Scientist: The binder covers a long, largely hydrophobic helical face of a bacteriocin biosynthesis protein from Paenibacillaceae.

The target is MEQQIFEIVTKQGIWAILFISLYYYQLKESKRREQESIERERKVLDFISDIAMQFEGLVKQYEKLSEDVQDIRMELSNQNKTYTSKST

The starting two-helix minibinder is GEEEVEELEKELKELQREMMEQFAIAFEAFAAFLASDDPSEEEIEAVKAAFRRVFRDNRMHIQRVREKAKRELEEVEEEEEEEEKKKKE

Here is the predicted structure of the unmutated complex.
Amino acid sequence: MEQQIFEIVTKQGIWAILFISLYYYQLKESKRREQESIERERKVLDFISDIAMQFEGLVKQYEKLSEDVQDIRMELSNQNKTYTSKST
Amino acid sequence: GEEEVEELEKELKELQREMMEQFAIAFEAFAAFLASDDPSEEEIEAVKAAFRRVFRDNRMHIQRVREKAKRELEEVEEEEEEEEKKKKE
């Protein structure tokens, strides 16, 4: 349950936060559009994109690690079951 | 064995909780930064540095837990090999 909530929050929450942040930034930039503002906007958009990519990568690494630990748990459980089944 | 796997599972939950807390704080600071009218270059670099630190710390924590999991898997596999040798004797 907690792991399902984490996955939903990280996937939906980060995209919602990034989308809202980008929309709000665009609203402010449209009010103050100048050549310097355009260059600054480009840099901020690049930074937002980089954050989103790095965060998604980190979440994937965590999910893989969680799967690996679960596989170890299952292997340990199977080891116990195999031993019990053989003792006929 | 069982205690080590339980510790790994506990560390995963702690890692998940810490990630959620750290990123929530970082994204709130980022949103506040975006709401400011004219952030200085120093403010922009401070936000970038904060995110770099959070990413680095979380990657390092994941790697530490991953190395622990790798050792535990090796222990479980060694236990299976020892049990097979005992059966052959």

Colleague: Structures and outcomes here are computed, not measured, with each swap judged by its modelled interface. Swaps are always in the binder, and each mutant is compared with the incumbent, the best design so far.

Scientist: Suppose we introduce Asp37Gln+Arg59Leu+Ile62Asn. Asp37 and Arg59 only graze the target, while Ile62 packs against its Leu58, Gln61 and Tyr62. What happens?

Colleague: Predicted binding drops sharply, leaving no reliable pose. Polar asparagine may suit that greasy patch poorly, though no swap is isolated.

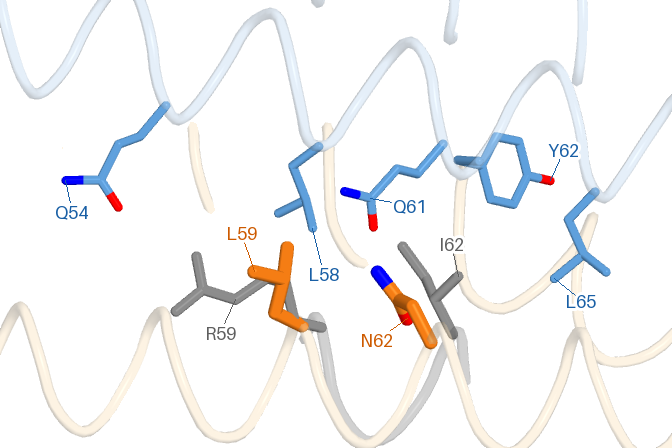
Ile62Asn and Arg59Leu overlaid on the earlier pose near target Leu58, Gln61 and Tyr62, with old side chains gray, new ones orange and target residues blue. Each close-up shows one of several predicted models, with close polar atoms joined by dashes; only those that persist from model to model count as bonds in the text.

Scientist: Does Arg17Phe+Glu79Lys strengthen the hold? Arg17 has no steady partner, and Glu79 brushes target Gln79.

Colleague: No, predicted binding stays roughly level. Phe17 finds no partner and Lys79 still only brushes Gln79, so both seem peripheral.

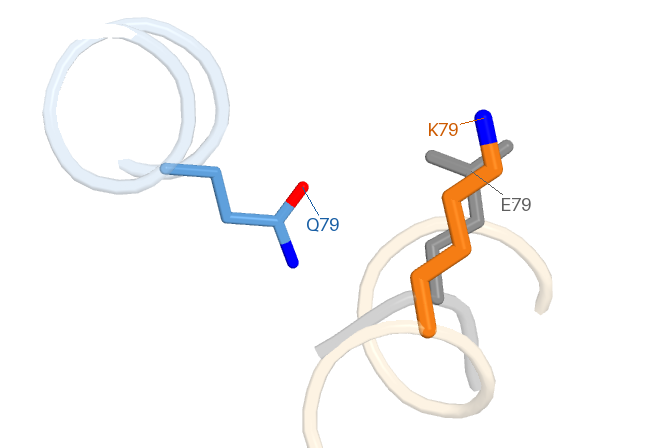
Glu79Lys beside target Gln79.

Scientist: Sort Leu15Ala+Leu34Phe+Arg59Asn: stronger, weaker or unchanged? Leu15 rests on target Tyr62, Leu34 on Ser21, and Arg59 grazes Gln54, Leu58 and Gln61.

Colleague: Much weaker, in the prediction, with no dependable placement. Alanine may leave Tyr62 underpacked, but the other swaps could contribute.

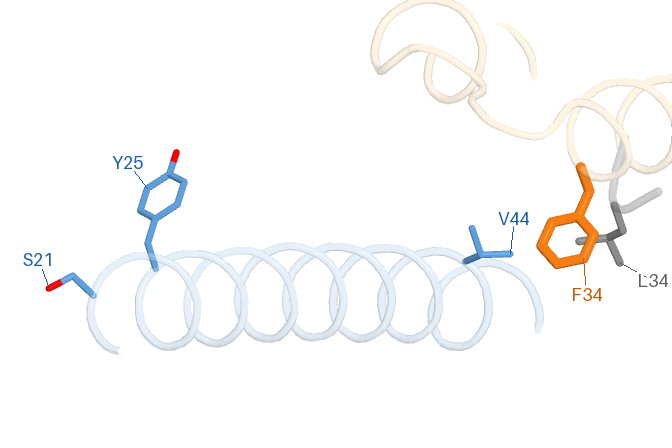
Leu34Phe near target Ser21, Tyr25 and Val44.

Scientist: What happens with Glu9Gln+Leu12Tyr? Glu9 forms a salt bridge with target Arg73, and Leu12 nestles among Tyr62, Leu65, Ser66 and Val69.

Colleague: Predicted binding deteriorates badly, and the pose becomes uncertain. Glutamine forfeits the charge pairing, and tyrosine may crowd leucine's niche.

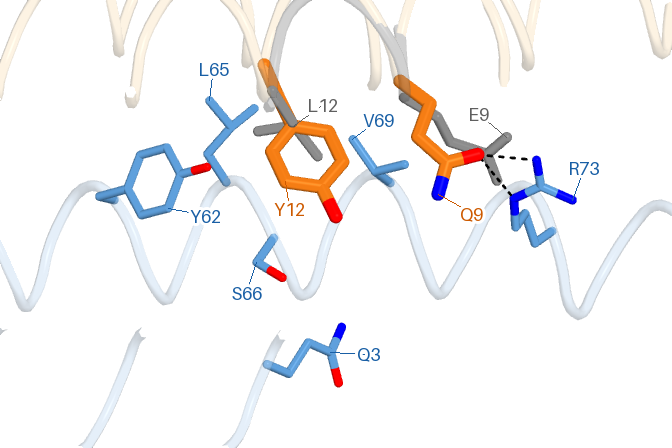
Leu12Tyr and Glu9Gln near target Tyr62, Val69 and Arg73.

Scientist: Suppose we make Val5Ile+Glu83Arg. Val5 touches target Arg73 and Leu76, while Glu83 skims Gln79.

Colleague: Modelled binding stays put. Ile5 trades Leu76 for Ile72, and Arg83 reaches target Tyr83, apparently without net benefit.

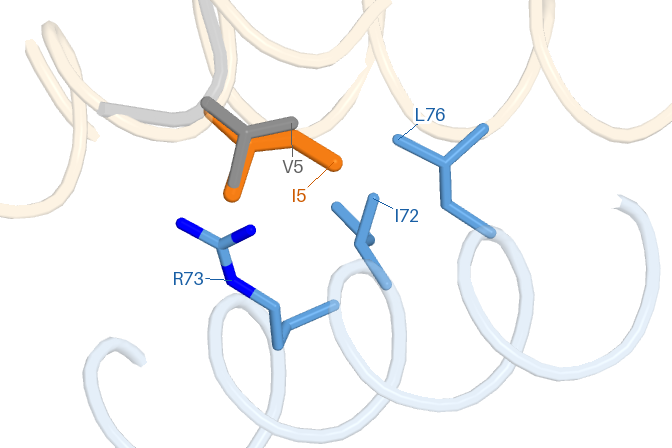
Val5Ile with target Ile72, Arg73 and Leu76.

Scientist: Does Leu12Tyr+Arg66Lys tighten the grip? Leu12 fills that niche beside target Tyr62, and Arg66 hardly reaches target Leu65.

Colleague: No, predicted binding is far weaker, without a trustworthy pose. Tyr12 recurs with a different, conservative companion, making it the likely cause.

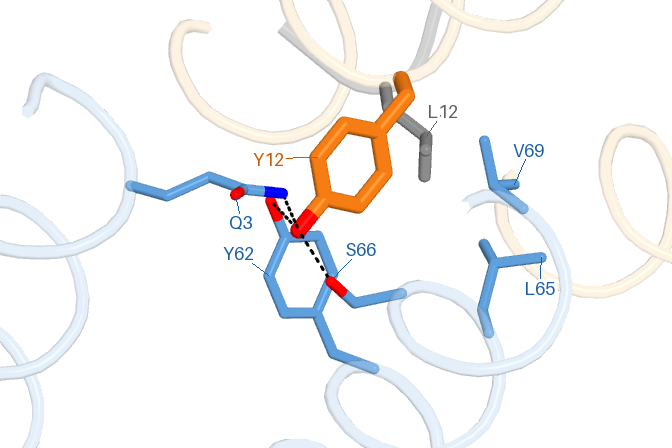
Leu12Tyr among target Tyr62, Leu65, Ser66 and Val69.

Scientist: Which bin takes Leu12His+Arg17Leu+Leu73Val? Leu12 occupies the same niche, Arg17 is free, and Leu73 contacts target Ile72.

Colleague: A weaker predicted binder. His12 keeps the packing and hydrogen-bonds to target Tyr62 and Ser66, Leu17 stays free, and Val73 retains Ile72. Those contacts don't explain the decline.

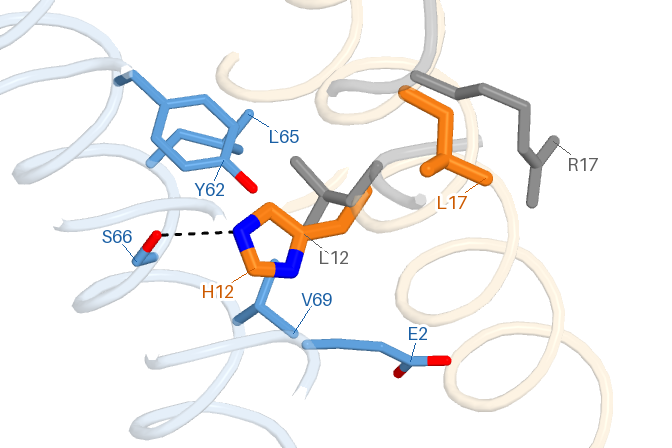
Leu12His and Arg17Leu, with target Tyr62, Leu65 and Ser66.

Scientist: How does binding fare with Gly1Val+Arg17Asn+Phe55Ser? Gly1 skims target Leu76, Arg17 is unpartnered, and Phe55 lies against target Ile51, Gln54 and Phe55.

Colleague: Predicted binding falls steeply, and no convincing pose remains. I suspect small, polar serine leaves a hole in the hydrophobic core.

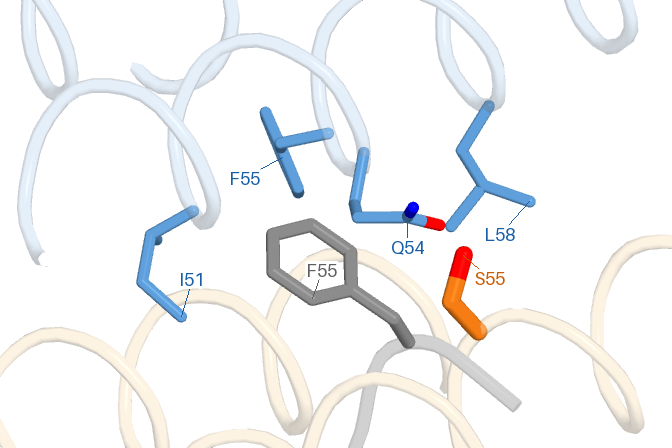
Phe55Ser facing target Ile51, Gln54, Phe55 and Leu58.

Scientist: Suppose we introduce Leu12Arg+Val65Leu. Leu12 packs around target Tyr62, with a backbone hydrogen bond to it, and Val65 meets target Leu65.

Colleague: Predicted binding increases, and this becomes the incumbent. Arg12 hydrogen-bonds to target Tyr62 and packs along Leu65 and Ser66, giving up Val69. The new leucine still meets target Leu65. Binder Arg66 gains a salt bridge to Asp68, while binder Glu2 loses its bridge to Arg73. Flexible arginine may fit where rigid rings struggle, but the credit could belong to either swap.

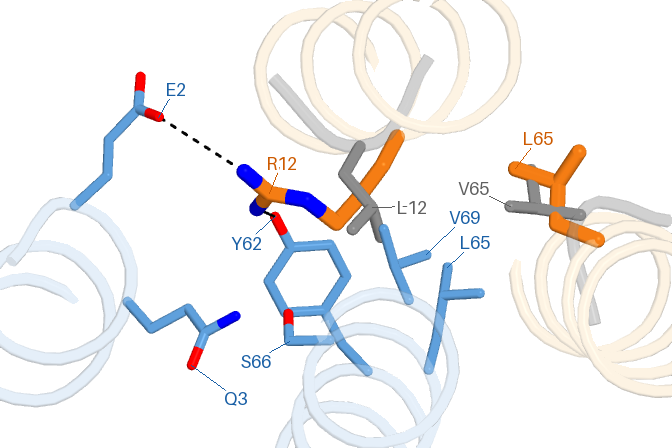
Leu12Arg and Val65Leu near target Tyr62, Leu65 and Ser66.

Scientist: Does Gln16Tyr+Phe30Trp+Leu73Met strengthen that design? Gln16 touches target Phe6 and hydrogen-bonds to Tyr62. Phe30 covers Phe47, Ile48 and Ile51, and Leu73 covers Asp71, Ile72 and Glu75.

Colleague: No, predicted binding holds about level. Tyr16 loses the hydrogen bond, Trp30 loses Ile51 and Met73 loses Asp71, but the remaining packing seems sufficient.

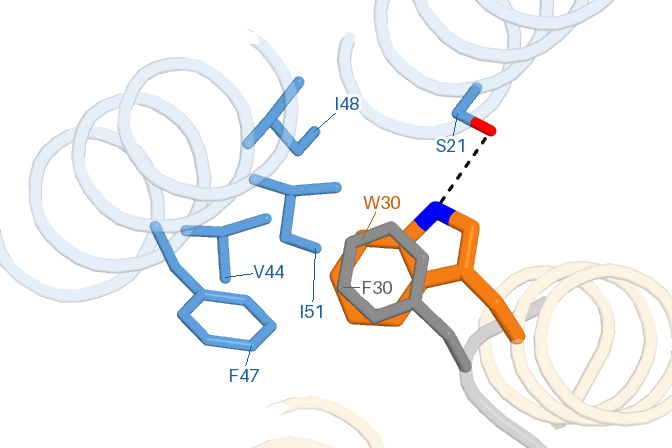
Phe30Trp near target Phe47, Ile48 and Ile51.

Scientist: Sort Lys13Asp+Ile44Met+Glu83Arg. Lys13 and Ile44 lack steady partners, and Glu83 now hydrogen-bonds to target Tyr83.

Colleague: A stronger predicted binder, so all three swaps carry forward. Met44 reaches target Lys43 and Val44, while Asp13 only grazes Tyr62 and Arg83 grazes Gln79. Binder Glu2 regains its salt bridge, though Arg12 loses its hydrogen bond to Tyr62. Methionine's longer reach plausibly extends the packing, but it isn't tested alone.

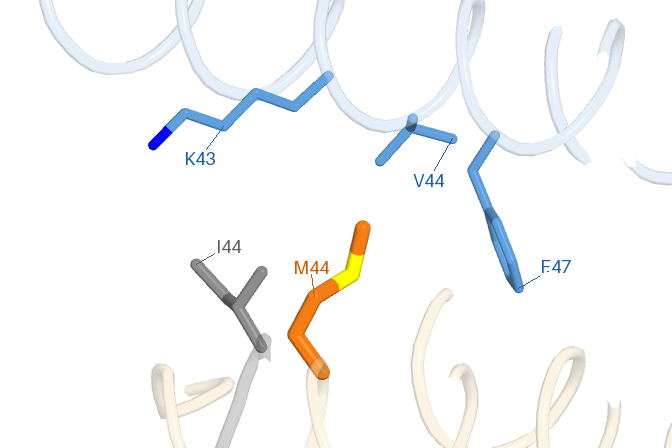
Ile44Met beside target Lys43, Val44 and Phe47.

Scientist: What follows from Pro39Tyr+Val47Leu? Pro39 sits unpartnered in the loop, and Val47 touches target Phe47.

Colleague: Binding probably stays level, by the prediction. Tyr39 reaches target Arg40 and Val44, and Leu47 keeps Phe47. Extra contact at this edge seems to add little.

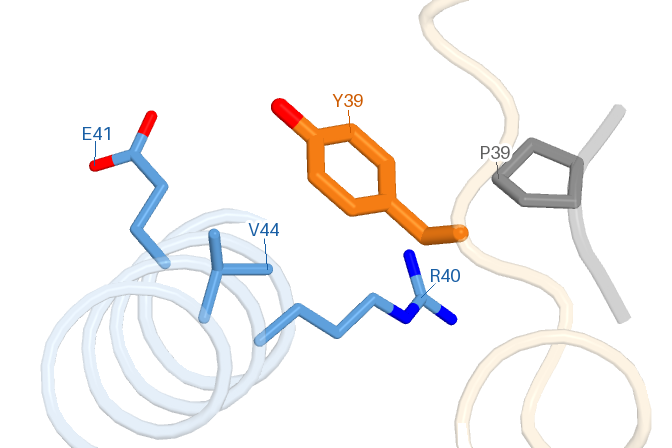
Pro39Tyr near target Arg40, Glu41 and Val44.

Scientist: Suppose we make Lys48Arg+Phe55Trp+Glu80Lys. Lys48 leans on target Phe47 and Glu80 on Gln79, while Phe55 spans target Ile51, Gln54, Phe55 and Leu58.

Colleague: Predicted binding decreases. Arg48 and Lys80 keep their partners, but Trp55 shifts toward target Gly57, leaving Ile51 and Phe55. The larger ring may not seat properly.

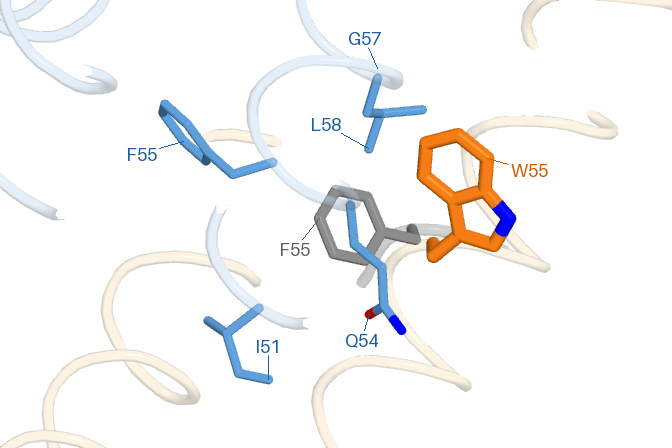
Phe55Trp with target Ile51, Phe55, Gly57 and Leu58.

Scientist: Does Val5Leu+Lys48Arg+Glu80Lys improve the hold? Val5 now touches target Ile72 and Arg73, and the others meet Phe47 and Gln79 as before.

Colleague: No, modelled binding is about the same. Leu5 adds target Leu76. Arg48 and Lys80 again keep their partners and seem harmless, which points to tryptophan in the previous mutant.

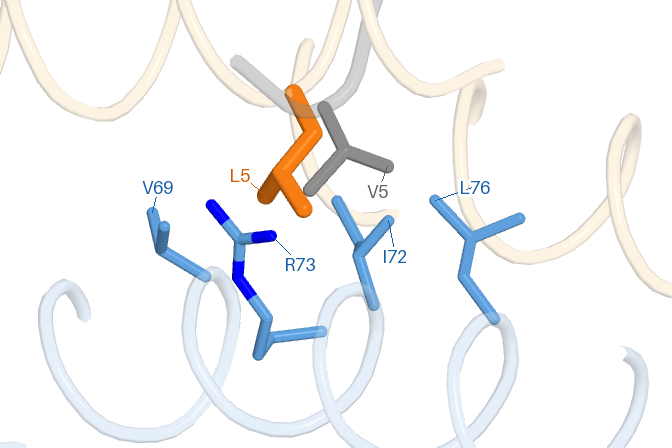
Val5Leu near target Ile72, Arg73 and Leu76.

Scientist: Which bin for Arg17Gln+Arg59Glu? Arg17 is free, while Arg59 hydrogen-bonds to target Gln54 and lies along Leu58 and Gln61.

Colleague: No real change is predicted. Gln17 stays free, and Glu59 hydrogen-bonds to Gln61 instead. Glutamine both donates and accepts hydrogen bonds, so either charge may serve.

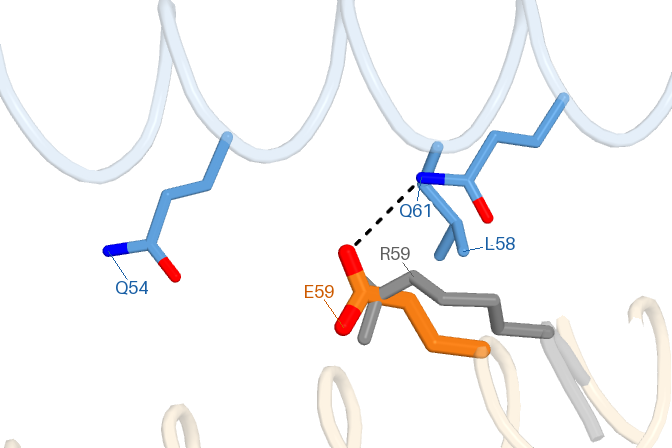
Arg59Glu beside target Gln54, Leu58 and Gln61.

Scientist: What happens when the binder carries Val5Leu+Met60Gly+Leu73Met? Val5 meets target Ile72 and Arg73, Met60 has no partner, and Leu73 covers Asp71, Ile72 and Glu75.

Colleague: Predicted binding stays level. Leu5 adds Leu76, Met73 drops Asp71, and Gly60 stays out of contact. Glycine often destabilizes helices, but no net cost shows.

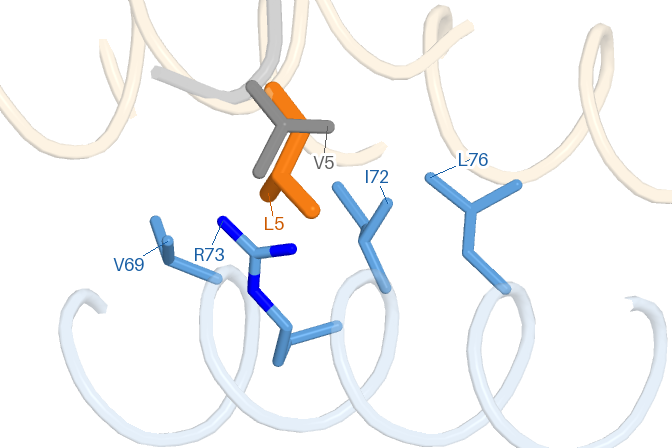
Val5Leu alongside target Val69, Ile72, Arg73 and Leu76.

Scientist: Suppose we introduce Asp13Glu+Lys48Arg+Phe55Tyr. Asp13 brushes target Tyr62, Lys48 meets Phe47, and Phe55 fills the patch from Ile51 to Leu58.

Colleague: Predicted binding decreases. Glu13 loses touch and Arg48 keeps Phe47. Like tryptophan, Tyr55 lets go of target Ile51 and Phe55, suggesting its hydroxyl is hard to accommodate.

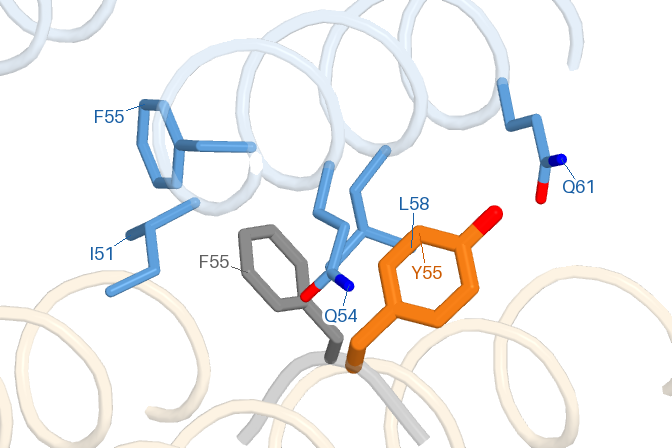
Phe55Tyr near target Ile51, Gln54, Phe55 and Leu58.

Scientist: Does Phe27Leu+Leu34Tyr+Leu65Glu strengthen binding? Phe27 skims target Ile51, Leu34 now touches Val44, and binder Leu65 meets target Leu65.

Colleague: No, it is predicted to weaken. Leu27 touches target Ile17, Tyr34 adds Tyr25, and Glu65 still faces the leucine. A charge against that nonpolar surface is a plausible, unisolated cause.

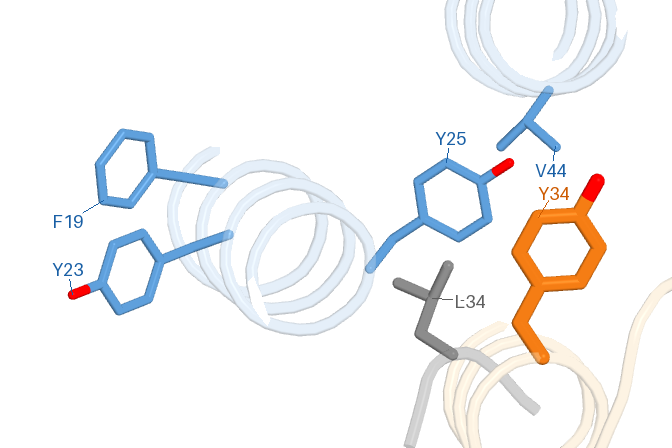
Leu34Tyr near target Tyr25 and Val44.

Scientist: Sort Arg17Tyr+Glu77Leu+Glu80Asn. Arg17 is free, Glu77 sits by the like-charged target Glu75, and Glu80 touches Gln79.

Colleague: Essentially unchanged, in the prediction. Tyr17 stays free, Leu77 removes the repulsion, and Asn80 hydrogen-bonds to Glu75 and Gln79. Binder Val76 loses its backbone hydrogen bond to Gln79, perhaps offsetting those gains.

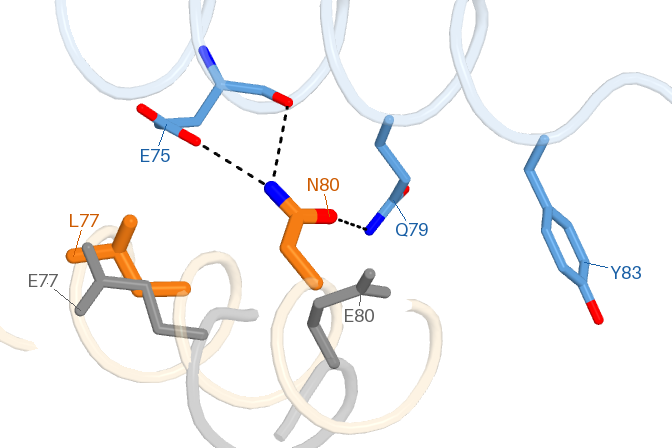
Glu80Asn and Glu77Leu near target Glu75, Gln79 and Tyr83.

Scientist: Which design comes out best?

Colleague: The one carrying Leu12Arg+Lys13Asp+Ile44Met+Val65Leu+Glu83Arg, predicted to bind far better than the start, with a confidently modelled interface.

Its sequence is GEEEVEELEKERDELQREMMEQFAIAFEAFAAFLASDDPSEEEMEAVKAAFRRVFRDNRMHIQRLREKAKRELEEVEEEEEEREKKKKE

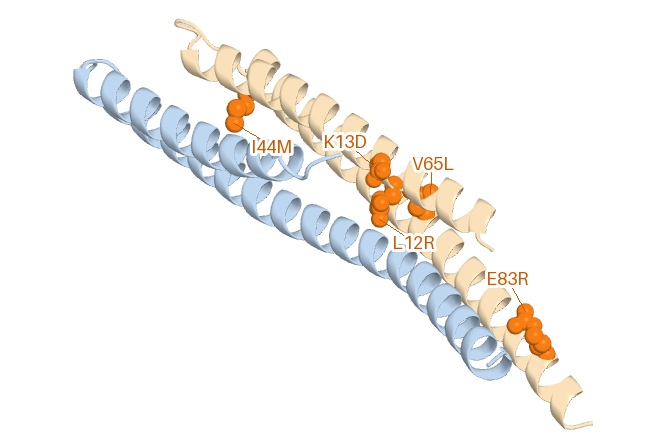
The final complex, with target pale blue, binder pale orange and changed side chains as orange spheres.

Scientist: So what does this target want?

Colleague: The predictions favor continuous hydrophobic cover over target Phe47, Ile51, Phe55, Leu58, Tyr62 and Leu65. In the binder, that means aromatics at 23, 30 and 51, phenylalanine specifically at 55, leucine at 15 and 65, and isoleucine at 62. Arginine at 12 and methionine at 44 accompany the gains. Along the margins, binder Glu2 and Glu9 pair with target Arg73, and binder Arg66 with target Asp68.

Binder positions 5, 17 and 80 seem tolerant but offer little. The predictions argue against rings at 12, serine or larger aromatics at 55 and, more tentatively, a small residue at 15 or polar ones at 62 and 65.